# Antibody substitutions along the strand and helices of a GIY-YIG domain-containing protein

An arginine on one of the target's helices was the most distinctive residue of this site. In the starting model, it formed a salt bridge with one heavy-chain loop and hydrogen bonded to the backbone of another. The target was a GIY-YIG domain-containing protein, and the binder was an antibody Fv.

Target sequence: MHCSFEIIFMYTLYILRCKDNSLYTGIAKDLEKRLEMHRAGTGSKYVRAKSPFAVVYTETCKDRSSASKRESAVKKLSKIEKETLIK

Starting Fv: VH: QVQLVQSGAEVKKPGSSVKVSCKASGYLSYLFPISWVRQAPGQGLEYLGIIDLLTGYANYNEKFKGRVTITADKSTSTAYMELSSLRSEDTAVYYCARNVKEGKHITISLAVWGQGTMVTVSS VL: DVVMTQSPLSLPVTLGQPASISCRSSQSVVHRDGRNLLYWFQQRPGQSPRRLIYEGSNRASGVPDRFSGSGSGTDFTLKISRVEAEDVGVYYCMQSLYFPPTFGQGTKLEIK

The two are predicted to dock like this:
Amino acid sequence: MHCSFEIIFMYTLYILRCKDNSLYTGIAKDLEKRLEMHRAGTGSKYVRAKSPFAVVYTETCKDRSSASKRESAVKKLSKIEKETLIK
Amino acid sequence: QVQLVQSGAEVKKPGSSVKVSCKASGYLSYLFPISWVRQAPGQGLEYLGIIDLLTGYANYNEKFKGRVTITADKSTSTAYMELSSLRSEDTAVYYCARNVKEGKHITISLAVWGQGTMVTVSS
Amino acid sequence: DVVMTQSPLSLPVTLGQPASISCRSSQSVVHRDGRNLLYWFQQRPGQSPRRLIYEGSNRASGVPDRFSGSGSGTDFTLKISRVEAEDVGVYYCMQSLYFPPTFGQGTKLEIK
């Protein structure tokens, strides 16, 4: 029987390159499920309006808190900083 | 290419604290988190924690929570690891390390290592 | 924490012969996207660790092609096709699917 106080919930920070060459930053516990939502147009308005997209960056994060903090910081980066991150 | 340069060796008494620095060179190196790992003489590797230089947010191996503090200075691309209440068993080489992107993914892969900082705790 | 178990812990090898190091994890280290988040490091005497293999089977830049990694899930192997004198050192596996990343105990490779 598996019983653990240290169950680690892995989150992924991801960056999408959209049709207009813009970058979208998000987080997900299940990235593939989130990408399916984006492809179906049920993810975000930004991504829907700018489909199709490609995943250009993923980063594993320990938990939701880490992922959210990283997401906020990445969203504030300049274009050149984001391009450096994903290149 | 990135180099990680650490502060010099330290000799400490039990009960004191030590602070090791790790400067990451390279263009926009503060974009990438820095991890800390230690190795007692003749022993294996032990992960301490990681810091995101953009946010200053750190995650710790639970074994060291309460004694290890990891901080960063984004403007100098420098991470710091402080270990308090030192004991003789904390005698070890302390390494910083960071990741590079492989394809489109980045994880804790410890692609680049600092030269190590020997911390000796003796009574 | 995920426990990483290496075998053997001591590996004397005749120069020019192959070497094989096993690493077993207590839980699967396969990411949902199929990548094995398993890494191999070499530590020569007196030096910092150096990454050899990333994501189970990929050689890091500058690593000779005599080094190879294989395996998936919980069972991984590092092989050296022809051991050279400079390969003396300690080899570690590490998983990074779960936090904290955890290392095997190390395998000391020596020339006999």
């Amino acid at each position: 029987m598996h019983c653990s106080f240290e169950i680690i919930f892995m989150y992924t920070l991801y960056i999408l390159r959209c049709k207009d060459n813009s970058l979208y930053t998000g987080i997900a516990k299940d990235l593939e499920k989130r990408l399916e939502m984006h492809r179906a147009g049920t993810g975000s308005k930004y991504v829907r309006a700018k489909s199709p997209f490609a995943v250009v960056y993923t980063e594993t994060c320990k938990d939701r808190s880490s992922a959210s903090k990283r997401e906020s910081a990445v969203k504030k980066l300049s274009k050149i900083e984001k391009e450096t991150l994903i290149k | 290419q990135v180099q990680l340069v650490q502060s010099g060796a330290e000799v400490k008494k039990p009960g004191s604290s030590v602070k090791v620095s790790c400067k990451a060179s390279g263009y926009l190196s503060y974009l990438f988190p820095i991890s800390w790992v230690r190795q007692a003489p003749g022993q294996g590797l032990e992960y301490l924690g990681i810091i995101d230089l953009l946010t200053g947010y750190a995650n710790y191996n639970e074994k060291f929570k309460g004694r290890v503090t990891i901080t960063a200075d984004k403007s100098t691309s420098t991470a710091y690891m402080e270990l308090s209440s030192l004991r003789s068993e904390d005698t070890a080489v302390y390494y910083c390390a960071r990741n590079v992107k492989e394809g489109k993914h980045i994880t804790i892969s410890l692609a680049v290592w600092g030269q190590g900082t020997m911390v000796t705790v003796s009574s | 924490d995920v426990v990483m178990t290496q075998s053997p812990l001591s590996l004397p090898v005749t120069l020019g012969q192959p070497a094989s190091i096993s690493c077993r994890s207590s839980q699967s280290v396969v990411h949902r996207d199929g990548r094995n988040l398993l890494y191999w490091f070499q530590q020569r005497p007196g030096q910092s660790p150096r990454r050899l293999i990333y994501e189970g089977s990929n050689r890091a830049s500058g690593v000779p092609d005599r080094f190879s990694g294989s395996g998936s899930g919980t069972d991984f192997t590092l092989k050296i096709s022809r051991v050279e004198a400079e390969d003396v050192g300690v080899y570690y596996c590490m998983q990074s699917l779960y936090f904290p990343p955890t290392f095997g105990q190390g395998t000391k490779l020596e020339i006999k």

That arginine was target R70. Heavy-chain CDR-H1 and CDR-H2 covered the helical surface around it, while CDR-H3 ran alongside the target strand from V55 to C61. Numbering is sequential along each chain and follows no antibody scheme.

All structures and outcomes here were computed, not measured, and real binding may differ. Each design was made from and compared with the reference, meaning the best design up to that point.

## CDR-H1 on the helices and CDR-H3 on the strand

It seemed from the prediction that the heavy-chain L31S variant bound far less strongly than the reference, so the starting Fv was kept. The leucine had nestled among target L77, E81, T84 and L85, with its backbone hydrogen bonded to target R70. The serine design gave no reliable model of the complex, leaving no new contacts to compare. Presumably a small polar side chain could not cover that largely hydrophobic patch.

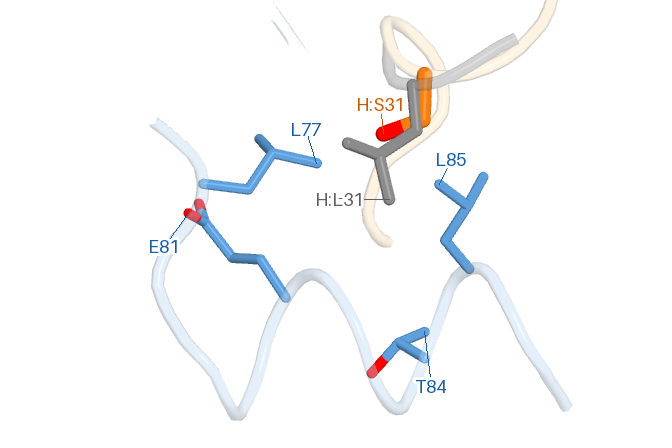
Heavy-chain L31S is shown with the old side chain in gray, the new one in orange, and target L77, E81, T84 and L85 in blue. These views use one predicted model apiece and draw its polar contacts as dashes; the text follows the consensus of the predictions, so the two can differ.

In terms of predicted binding, heavy-chain I106L was an improvement, and it became the reference. Both side chains lay against target Y57 and E59, and both backbones paired with those of target T58 and T60. Nearby, heavy-chain K104 lost its contact with target V55. These contacts did not explain the gain, though moving the side chain's branch point may have eased the fit.

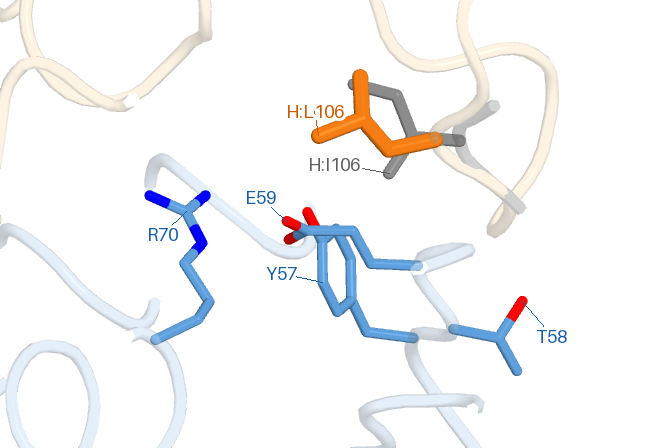
Heavy-chain I106L is shown beside target Y57, T58, E59 and R70.

Basically, heavy-chain F32A pushed modelled binding downward, and it was dropped. The phenylalanine ring had rested on target L85, whereas alanine made no consistent contact with the target. A methyl group was probably too short to shield that leucine from water.

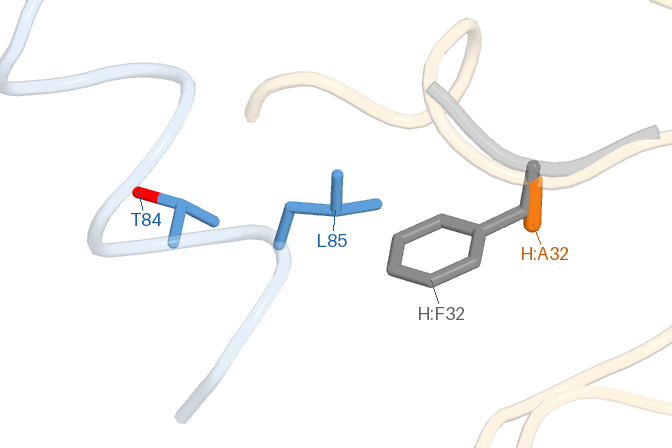
Heavy-chain F32A is shown with target T84 and L85.

Following heavy-chain Y30W, the complex showed impaired binding in the prediction, so tyrosine stayed. It had both touched and hydrogen bonded to target E81. Tryptophan lay against target L77 and E81 without that bond, and neighboring heavy-chain L31 lost contact with target E81. The larger ring apparently could not make up for the tyrosine's polar interaction.

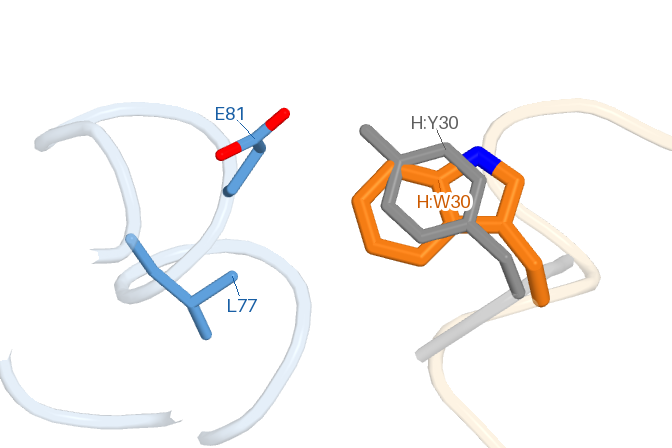
Heavy-chain Y30W appears next to target L77 and E81.

If heavy-chain H105Y went ahead, the reference was expected to remain the better binder, so the substitution was left out. This CDR-H3 histidine had hydrogen bonded to target T58, which tyrosine only grazed. Heavy-chain L31 also lost its contact with target E81. The longer side chain likely put its polar group in the wrong place for the threonine.

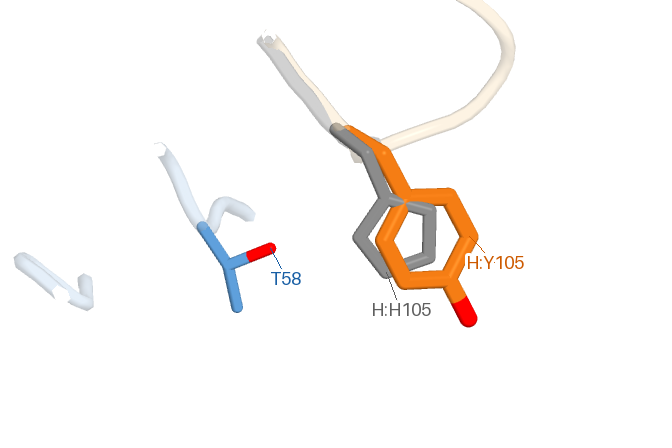
Heavy-chain H105Y is drawn with target T58.

For the heavy-chain K104V variant, predicted binding persisted about unchanged, and the reference stood. Valine kept the lysine's contact with target V56 and its backbone pairing with target T58, although heavy-chain L106 lost its backbone bond to target T60. This suggested that the positive charge at position 104 contributed little.

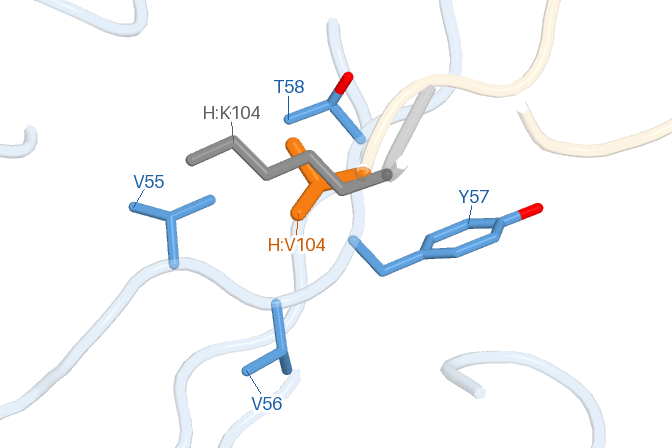
Heavy-chain K104V is shown along target V55, V56, Y57 and T58.

The heavy-chain L106E variant seemed, as modelled, to bind about as strongly as the reference, and it was not carried forward. Like leucine, glutamate lay against target Y57 and E59 and kept the backbone pairing. Heavy-chain K101 traded a hydrogen bond to the backbone of target K87 for one to that of L85, and stopped packing against target Y57 and I86. Glutamate's methylene groups may have stood in for leucine, even beside an acidic target residue.

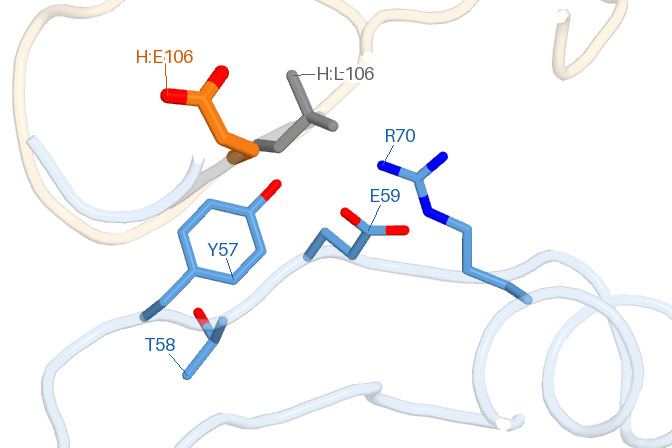
Heavy-chain L106E appears with target Y57, T58, E59 and R70.

In terms of computed binding, heavy-chain L106G was a step backward, so leucine was retained. Glycine preserved the backbone bonds to target T58 and T60 but had no side chain to lay against target Y57 and E59. Heavy-chain K101 also lost its bond to the backbone of target K87. The missing packing was the likely cost, perhaps along with a floppier loop.

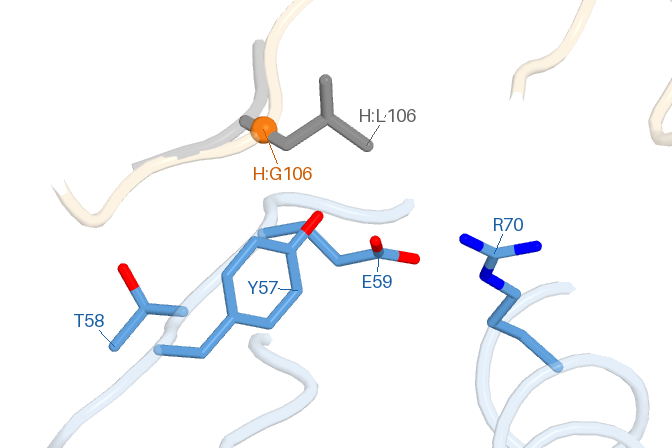
Heavy-chain L106G is drawn near target Y57, T58, E59 and R70.

## The flanks of CDR-H1 and the surface around target E59

Basically, heavy-chain L28F moved predicted binding neither way, and the reference was unchanged. Leucine had touched target E81 and T84, and phenylalanine reached target I80 as well. Elsewhere, light-chain Q27 picked up a contact with target F5. Touching more of the target brought no evident benefit here.

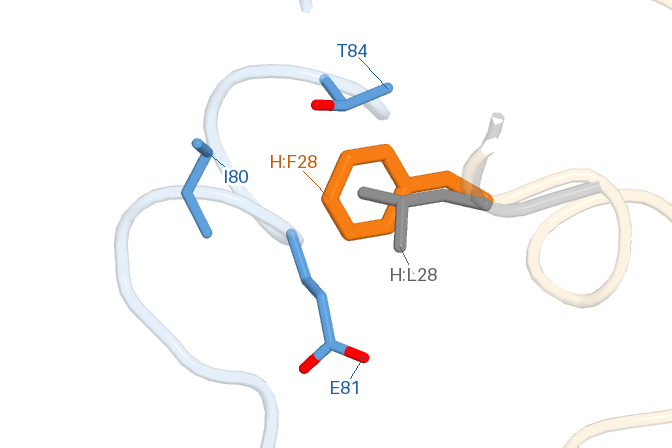
Heavy-chain L28F is shown with target I80, E81 and T84.

Following heavy-chain P33R, the complex showed improved binding in the model, and this design became the reference, with heavy-chain L106 retained. Proline had made no lasting contact with the target. Arginine lay against target E59, formed a salt bridge with it and hydrogen bonded to the backbone of target T60. The gain probably came from a long, positively charged side chain letting CDR-H1 reach an acidic spot on the strand.

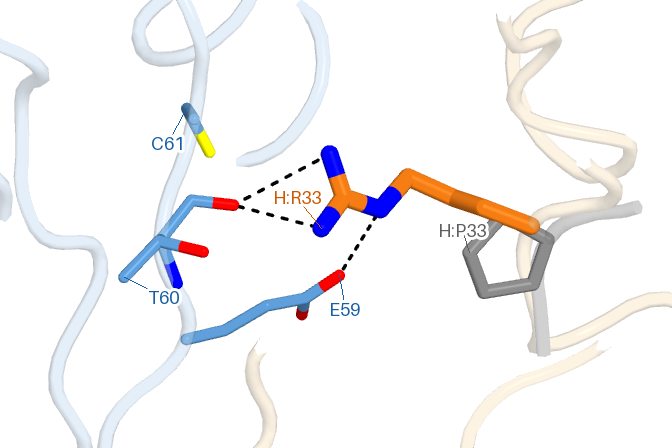
Heavy-chain P33R appears beside target E59, T60 and C61.

If heavy-chain L106V went ahead, the reference was predicted to be outperformed, so valine was carried forward alongside heavy-chain R33. Valine kept leucine's contacts with target Y57 and E59 and its backbone bonds to target T58 and T60. Heavy-chain Y27 gained a contact with target T84, while heavy-chain R33 came close to target R70, a potentially repulsive pairing.

Valine suits strand conformations, but so does isoleucine, which had ranked below leucine before the arginine was introduced. Compact size was therefore a more plausible explanation than branching alone, although the contacts did not settle it.

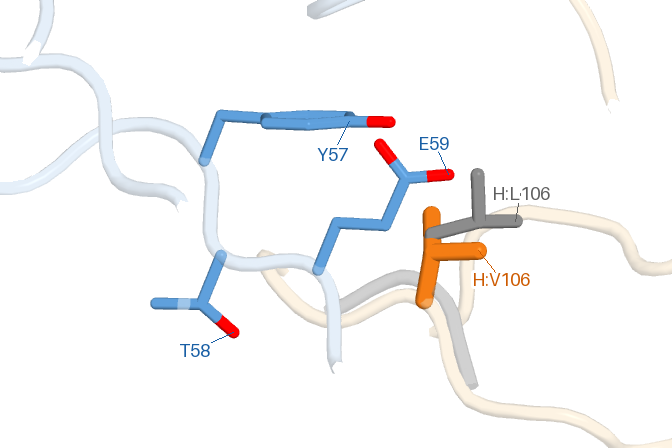
Heavy-chain L106V is shown against target Y57, T58 and E59.

## The light-chain edge

For the light-chain Y98N variant, computed binding stayed about the same, and the reference kept its tyrosine. That CDR-L3 ring had leaned on I7 in the target's N-terminal loop, while asparagine only brushed target I7, I8 and M10. The aromatic contact apparently added little.

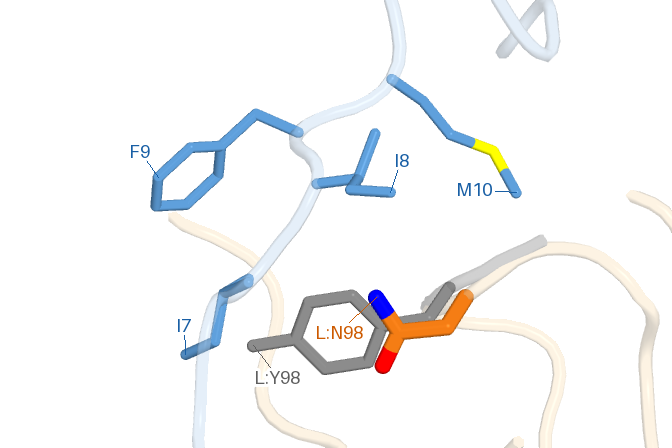
Light-chain Y98N is drawn with target I7, I8, F9 and M10.

## Heavy-chain contacts with target T84 and T58

It seemed that the heavy-chain L28I variant matched the reference in predicted binding strength, and it was not adopted. Isoleucine touched target E81 and T84 just as leucine had, consistent with a position that was insensitive to side-chain shape.

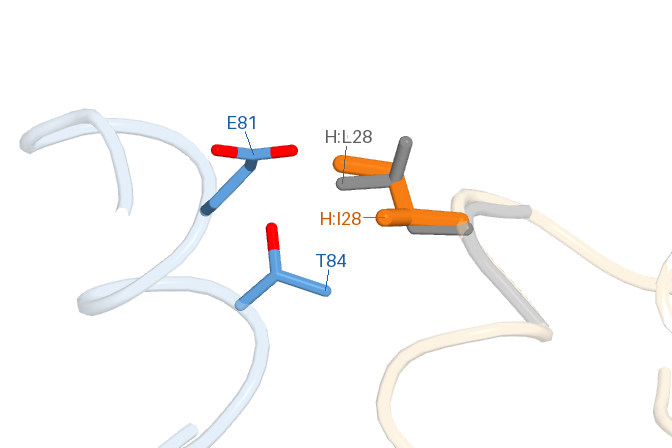
Heavy-chain L28I appears next to target E81 and T84.

In terms of modelled binding, heavy-chain L28N was neither a gain nor a loss, so leucine stayed again. Asparagine gave up the contact with target E81 and scarcely reached target T84. Together with the phenylalanine and isoleucine designs, this implied that packing at position 28 carried little weight.

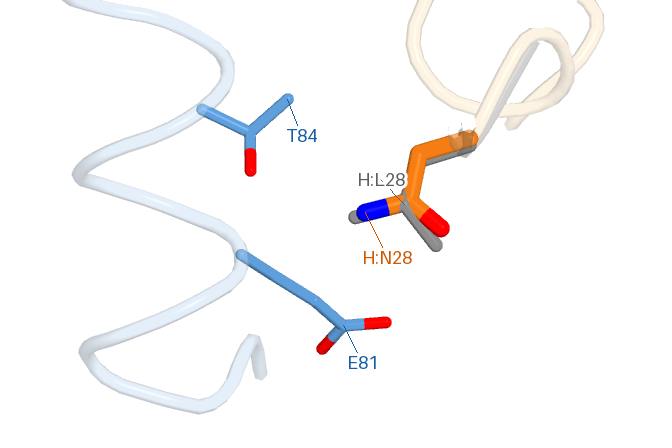
Heavy-chain L28N is shown with target E81 and T84.

Basically, heavy-chain H105L pushed expected binding downward, and it was set aside. Leucine sat against target T58 but could not replace the histidine's hydrogen bond. Heavy-chain K104 gained a hydrogen bond from its backbone to target T58 and lost contact with target V56. As with tyrosine, the loss of a well-placed polar side chain was the likely cause.

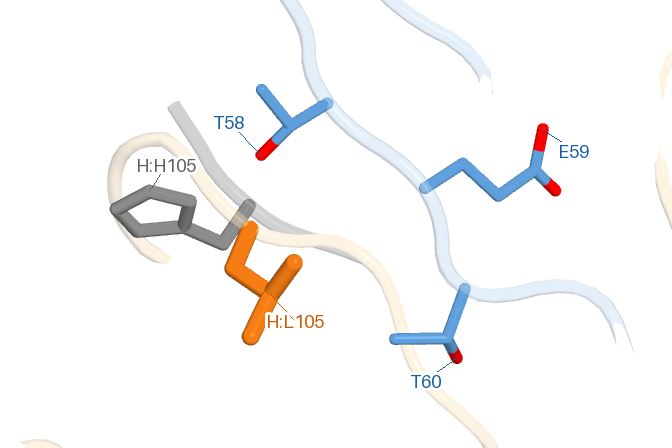
Heavy-chain H105L is drawn beside target T58, E59 and T60.

## The whole interface

The best design overall carried heavy-chain P33R/I106V, and its predicted binding was far better than that of the starting Fv.

Final Fv: VH: QVQLVQSGAEVKKPGSSVKVSCKASGYLSYLFRISWVRQAPGQGLEYLGIIDLLTGYANYNEKFKGRVTITADKSTSTAYMELSSLRSEDTAVYYCARNVKEGKHVTISLAVWGQGTMVTVSS VL: DVVMTQSPLSLPVTLGQPASISCRSSQSVVHRDGRNLLYWFQQRPGQSPRRLIYEGSNRASGVPDRFSGSGSGTDFTLKISRVEAEDVGVYYCMQSLYFPPTFGQGTKLEIK

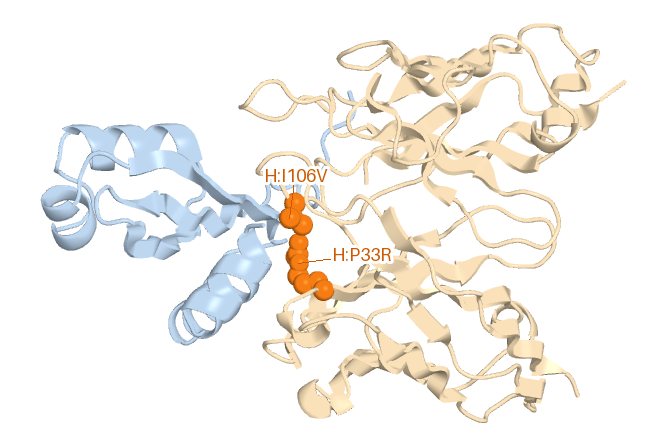
The final complex is shown with the target in pale blue, the binder in pale orange, and the side chains that differ from the start as orange spheres.

On the target's helices, the predictions favored substantial hydrophobic side chains at heavy-chain L31 and F32, covering the patch around target L77 and L85, with heavy-chain Y30 hydrogen bonded to target E81. The salt bridge from heavy-chain D52 to target R70 was present in both the starting and final models, but no substitution probed it.

Along the strand, they favored arginine at heavy-chain position 33 for target E59, histidine at 105 for target T58, and a compact valine at 106 within the backbone pairing. Heavy-chain positions 28 and 104 and light-chain position 98 tolerated the substitutions tried.

The changes to avoid, by these predictions, were all in the heavy chain: trimming position 32 to alanine or 106 to glycine, trading the hydrogen bonds at 30 and 105 for bulk or hydrophobic contact, and above all replacing L31 with a small polar residue such as serine.